The starting design was a 118-residue nanobody set against uS8c, a small ribosomal subunit protein from Tetradesmus obliquus. All structures here were computed, and every change in binding reflects how a structure prediction model rated the interface, with nothing measured. Residues are numbered sequentially along each chain, without an antibody numbering scheme.

Target sequence: MVNDTISDMLTRIRNASMVKKSTVLIPFTKMNQKIAQILEKEGFIQSFFLEEDSKMLVLKFKYRSKKTSNAKTKESCITNLKRISKPGLRIYTNSQDIPRVLGGAGILILSTSVGILTDREARALGVGGEILCSIW

Starting nanobody: QVQLQESGGGLVQPGGSLRLSCIASGRISGIEILGWFRQVPGKERTFVSGINLDSGTLYYVNSVKGRFTISRDRAKNTVYLQMNSLKPEDTAVYYCAAIDLRINQYYWGQGTQVTVSS

The nanobody sat against the target's helical residues R120, E121, A124 and L125, together with L117 on a strand and S113 and V114 in a loop. Binder I33 in CDR1, F47 in the framework and Y59 in CDR2 gathered around target L125, while framework F47 and V61 covered target V114. Hydrogen bonds joined binder N52 to target E121, and binder K65, L101 and Y106 to target S113, R120 and A124, respectively. This design served as the initial running best, and each variant was built on the running best and compared with it.

The first variant, Y59→K, replaced the CDR2 tyrosine that lay against target L117 and L125. It was predicted to be severely damaging, and the model could no longer place the nanobody reliably. A flexible, charged lysine was probably a poor substitute for a broad ring over two leucines.

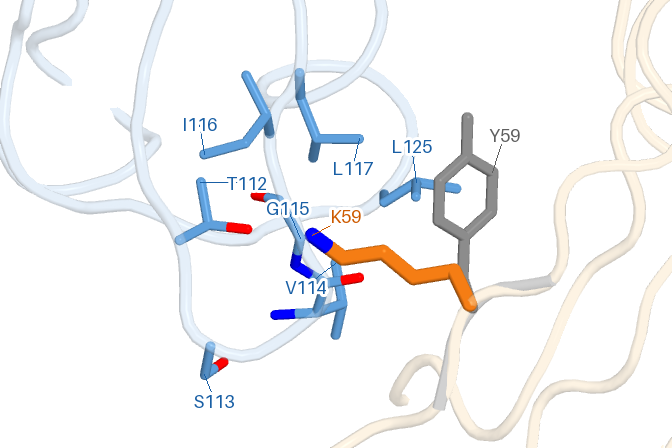
Y59→K is laid onto the earlier design's pose near target V114, L117 and L125, with the old side chain gray, the new one orange and target residues blue. Throughout, dashed lines are the polar contacts of just the one model drawn; the discussion ignores those that don't recur across predictions.

Y59→H/Y106→F changed the same tyrosine along with one in CDR3, which rested on target A124 and hydrogen-bonded to its backbone. The pair was a poorer predicted binder, with an uncertain pose. Histidine offers less nonpolar surface and phenylalanine lacks a hydroxyl, so either change could have contributed.

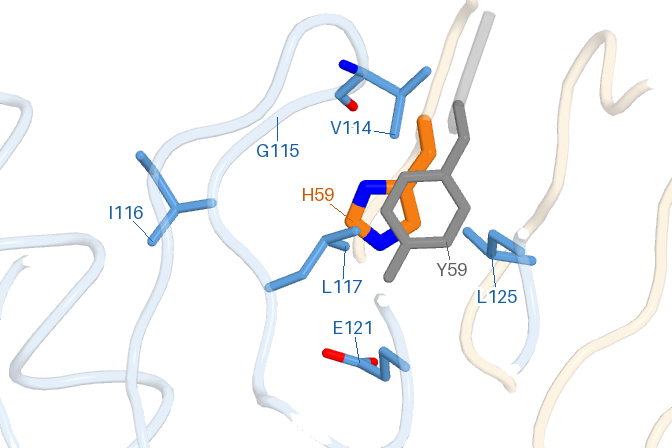
Y59→H is shown with target V114, L117, E121 and L125.

In L101→H/Y106→N, both mutations fell in CDR3. L101 had leaned on target E121 and bonded to target R120 through its backbone, while Y106 had met target A124. The variant came out far behind in the prediction and had no dependable pose. Two polar replacements may have covered the helix less well, although their effects could not be separated.

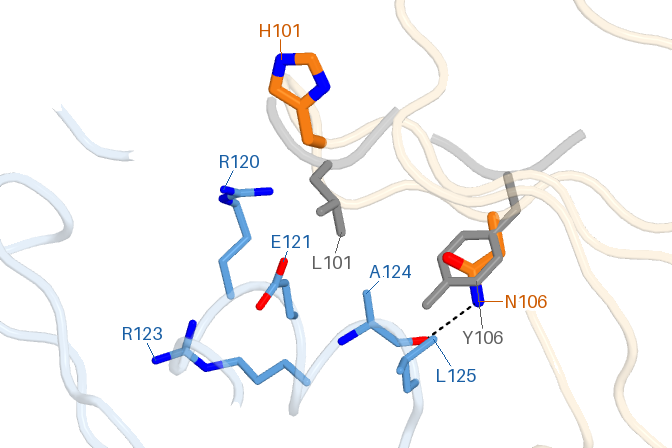
L101→H/Y106→N is shown beside target R120, E121, R123, A124 and L125.

Y59→F/L101→V removed the hydroxyl from the ring over target L117 and L125 and shortened the leucine beside target E121. The result was a large predicted loss, with no trustworthy placement. Both residues remained hydrophobic, which suggested that hydrophobicity alone was insufficient at one or both positions.

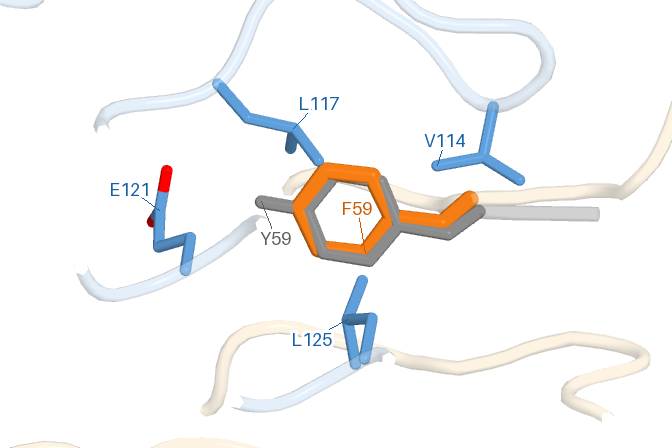
Y59→F, from the double mutant, is shown with target V114, L117, E121 and L125.

N52→D/R102→Q altered the CDR2 asparagine that hydrogen-bonded to target E121 and a CDR3 arginine that only grazed target R120. This was computed to be strongly unfavorable, and the pose became uncertain. Aspartate cannot normally donate a side-chain hydrogen bond and would put negative charge beside the target glutamate. That was a plausible cause, though R102→Q may have shared in it.

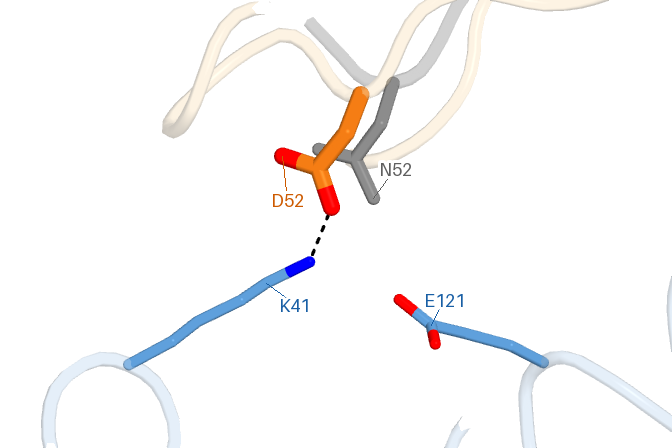
N52→D is shown near target K41 and E121.

Y59→F was then tested alone, changing only the hydroxyl of the residue on target L117 and L125. It was a far poorer predicted binder, again without a reliable pose, so this mutation could by itself account for the earlier loss with L101→V. No hydrogen bond had been identified for Y59, and its contacts did not explain such sensitivity.

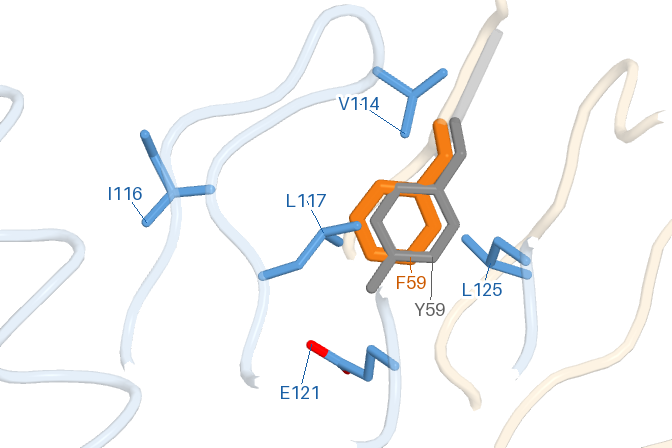
Y59→F is shown with target V114, I116, L117, E121 and L125.

D54→T/R102→G replaced two residues that brushed target K41 and R120, respectively. The pair was predicted to be tolerated, with no clear gain, and was not carried forward. T54 had no lasting contact, G102 still skimmed target R120, and binder Y59 slipped off target L125. Neither original side chain appeared essential.

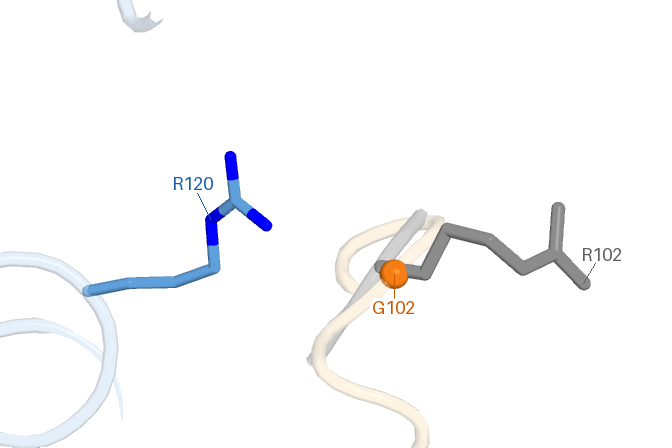
R102→G is shown next to target R120.

N52→Y/D54→R changed the hydrogen-bond partner of target E121 and the aspartate at the edge of target K41. It was computed to be highly unfavorable, leaving the nanobody's position in doubt. A bulky ring may have fitted badly at 52, or arginine may have been repelled by the target lysine.

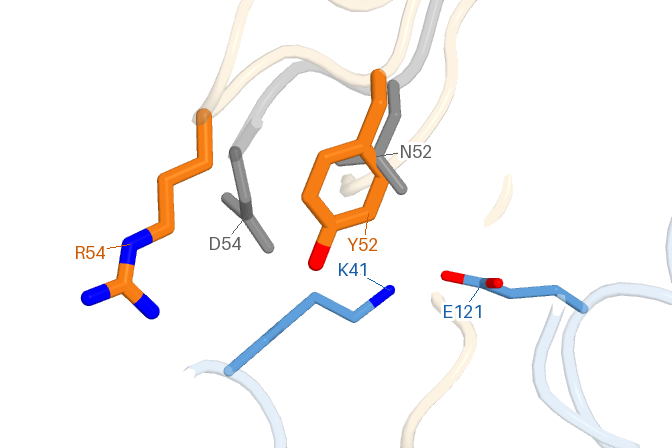
N52→Y/D54→R is shown with target K41 and E121.

N104→E introduced an acid at a CDR3 position that had made no consistent target contact. It was predicted to be advantageous and became the running best. E104 formed salt bridges with target R100 and R123, even as binder V61 left target V114 and binder L101 lost its backbone bond to target R120. Because the mutation stood alone, the gain belonged to it, most likely through pairing a carboxylate with two arginines.

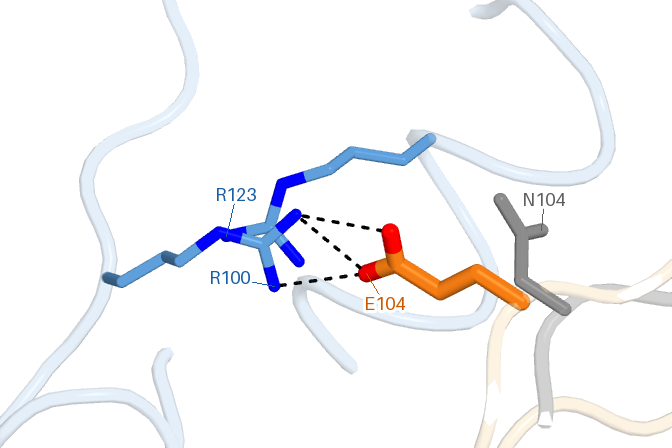
N104→E is shown with target R100 and R123.

E32→R/S55→D came next. In CDR1, E32 had formed a salt bridge with target K41 but also lay near the like charge of target E121, while S55 in CDR2 had no regular contact. The variant came out ahead in the prediction, and both mutations joined E104 in the running best. Neither new side chain held on to the target, but binder R102 gained a backbone hydrogen bond to target R120. Relief of repulsion from target E121 may have outweighed the lost salt bridge, though neither mutation was tested alone.

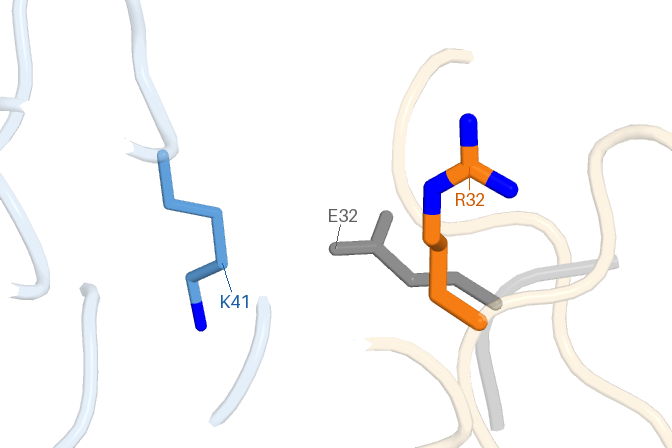
E32→R is shown near target K41.

Y59→W/E104→R enlarged the ring that by then touched target V114, L117 and L125, and reversed the charge paired with target R100 and R123. The outcome was a predicted loss. W59 kept those contacts and also reached target E121, whereas R104 faced two like charges and binder R102 lost its bond to target R120. Repulsion was the likelier cause, but the effect of tryptophan itself remained unknown.

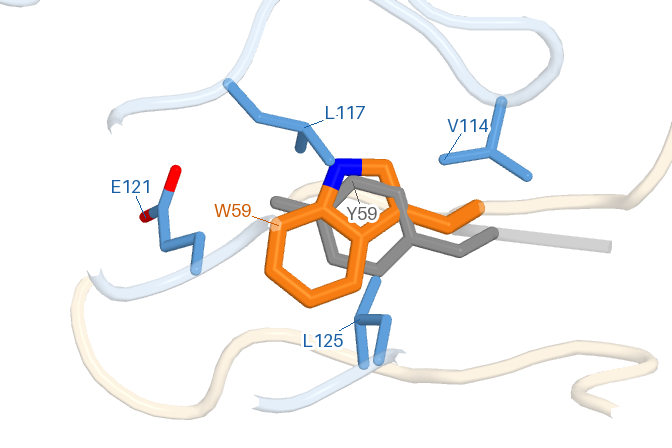
Y59→W is shown with target V114, L117, E121 and L125.

R102→V/E104→I replaced the residue whose backbone bonded to target R120 and the glutamate bridging target R100 and R123. The pair was predicted to be very damaging. V102 lost touch with the target and binder Y59 left target L125, while I104 and L101 settled against target R120. These nonpolar contacts apparently could not make up for the missing salt bridges and hydrogen bond.

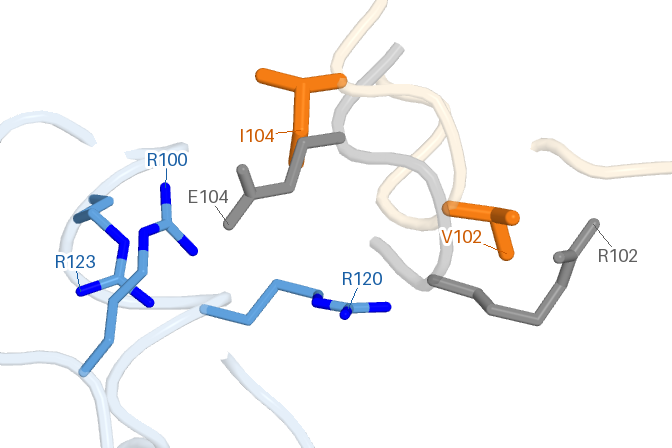
R102→V/E104→I is shown with target R100, R120 and R123.

I103→R/Y106→K put two basic residues into CDR3. I103 had no persistent contact, and Y106 both lay on target A124 and bonded to its backbone. This was a better predicted binder, and both mutations entered the running best. K106 preserved the hydrogen bond without the ring's packing, while R103 stayed clear of the target. An aromatic residue thus seemed unnecessary at 106, but the contacts did not explain the gain or show which mutation produced it.

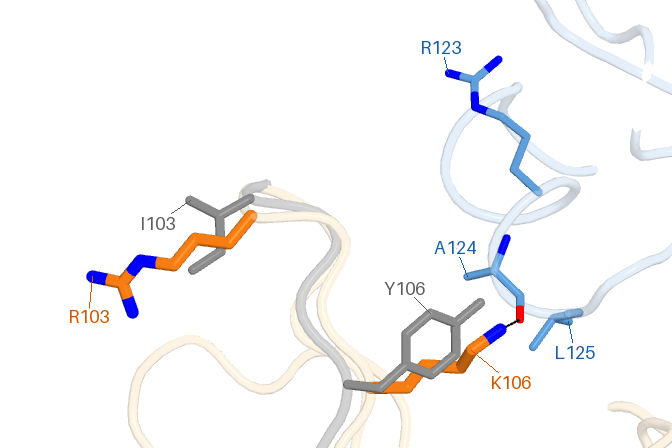
I103→R/Y106→K is shown with target R123, A124 and L125.

D54→L/R102→K changed the aspartate now resting against target K41 and the arginine bonded through its backbone to target R120. The prediction was essentially level, so the running best stood. L54 and K102 kept both interactions. This made sense if the contact at 54 needed no charge and the bond at 102 needed only a suitably placed main chain.

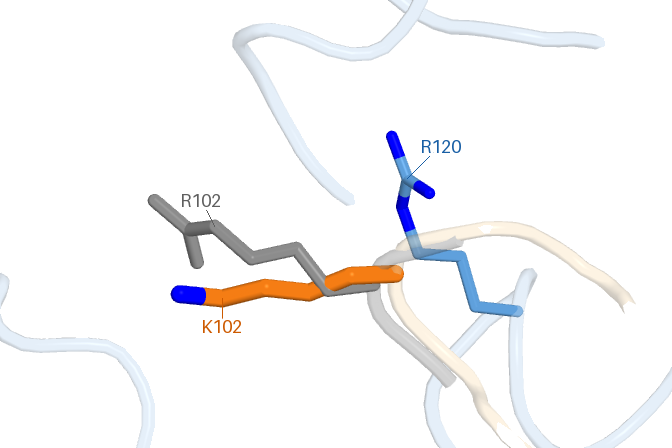
R102→K is shown beside target R120.

K106→H exchanged the lysine that hydrogen-bonded to the backbone of target A124. It was computed to be neutral and was not kept. H106 retained the bond and added packing against that alanine. The extra contact seemed to matter little, consistent with a position where quite different hydrogen-bond donors could serve.

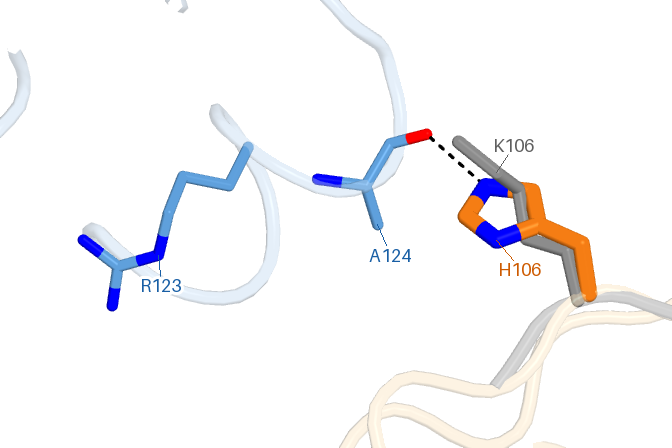
K106→H is shown with target R123 and A124.

I28→L/R32→D altered two CDR1 residues, neither in sustained contact with the target. The variant came out about even in the prediction and was set aside. The new residues also stayed clear, although binder I33 left target L125 and binder N52 and R102 lost their hydrogen bonds. Positive charge at 32 therefore seemed dispensable. Aspartate, being shorter than the original glutamate, may have stayed out of range of target E121.

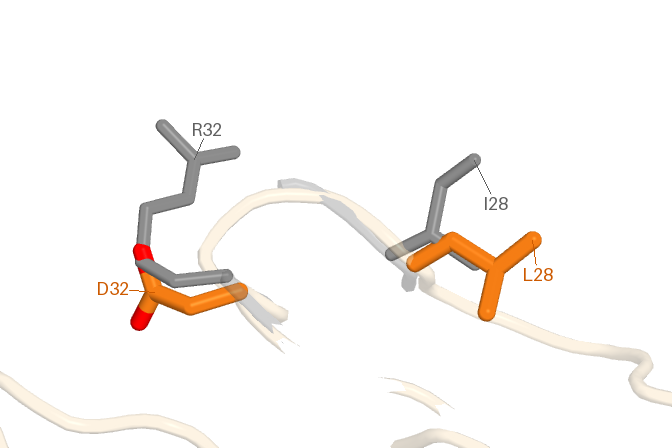
I28→L/R32→D is shown with no target residue close enough to be drawn.

N52→K/D54→E lengthened the CDR2 side chains that bonded to target E121 and leaned on target K41. The pair was predicted to be tolerated, leaving the running best unchanged. K52 made a salt bridge with target E121 and E54 stayed against target K41, but binder I33 lost contact with target L125. Lysine appeared to suit its acidic neighbor without offering a net advantage in this combination.

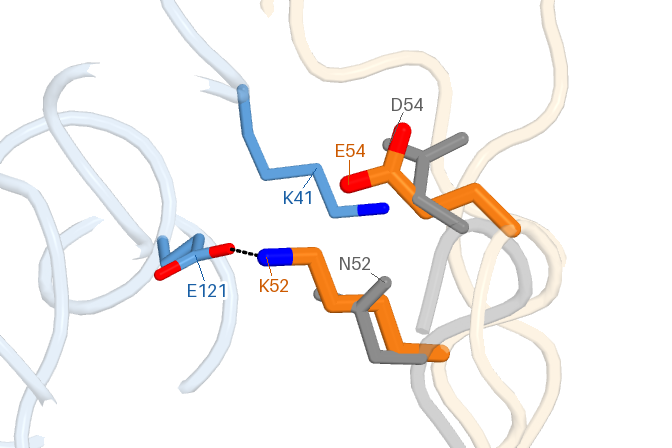
N52→K/D54→E is shown with target K41 and E121.

L101→P replaced a leucine that now lay against target R120 and E121 and had regained its backbone bond to the arginine. Predicted binding hardly changed, and the mutation was not adopted. Proline kept the packing but lost that bond, and binder R102 gained a salt bridge with target E42. The bond from binder N52 to target E121 also went, as did the contacts of binder Y59 with target L125 and binder I99 with target A124. The gains and losses may have roughly cancelled.

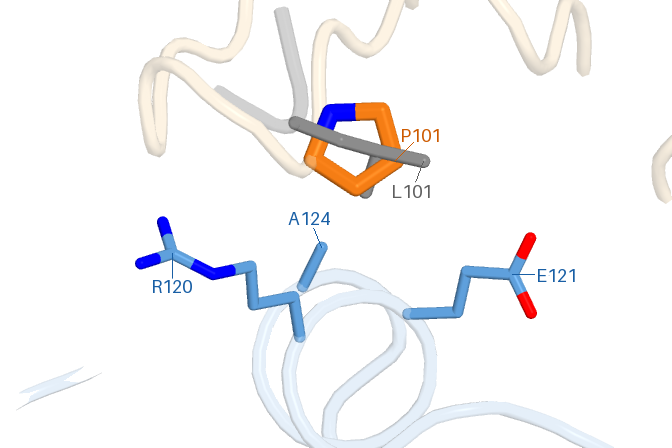
L101→P is shown with target R120, E121 and A124.

The best design overall carried E32→R/S55→D/I103→R/N104→E/Y106→K. It was a far better predicted binder than the start, and its interface was modelled with confidence.

Final nanobody: QVQLQESGGGLVQPGGSLRLSCIASGRISGIRILGWFRQVPGKERTFVSGINLDDGTLYYVNSVKGRFTISRDRAKNTVYLQMNSLKPEDTAVYYCAAIDLRREQKYWGQGTQVTVSS

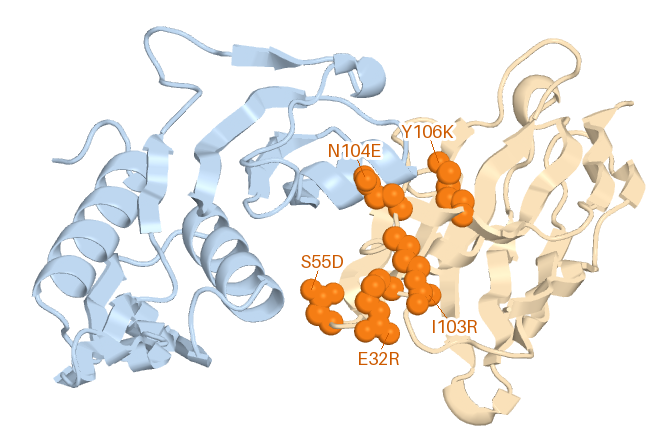
The whole final complex is shown with the target pale blue, the binder pale orange and the side chains that differ from the start as orange spheres.

For this target, the predictions favored a hydrophobic core bordered by well-matched polar groups. Binder I33, F37, F47 and Y59 covered target L125, with F47 and Y59 extending to target V114 and Y59 to target L117. Tyrosine was the best-supported choice at 59, where lysine and even phenylalanine caused large predicted losses. The clearest gain came from glutamate at binder 104, facing target R100 and R123, and variants with a basic or hydrophobic residue there fell behind.

Along the helix, the predictions favored a hydrogen-bond donor, asparagine or lysine, at binder 52 opposite target E121. Another donor suited 106 at the backbone of target A124, with lysine and histidine performing alike. Leucine or proline at binder 101 could cover target R120 and E121, while 54 and 102 accepted several side chains. Changes to treat with caution, though seen only in pairs, were aspartate or tyrosine at 52, arginine at 54, and histidine at 101 with asparagine at 106. More generally, the predictions argued against placing acids close to target E121 or bases close to target R100 and R123.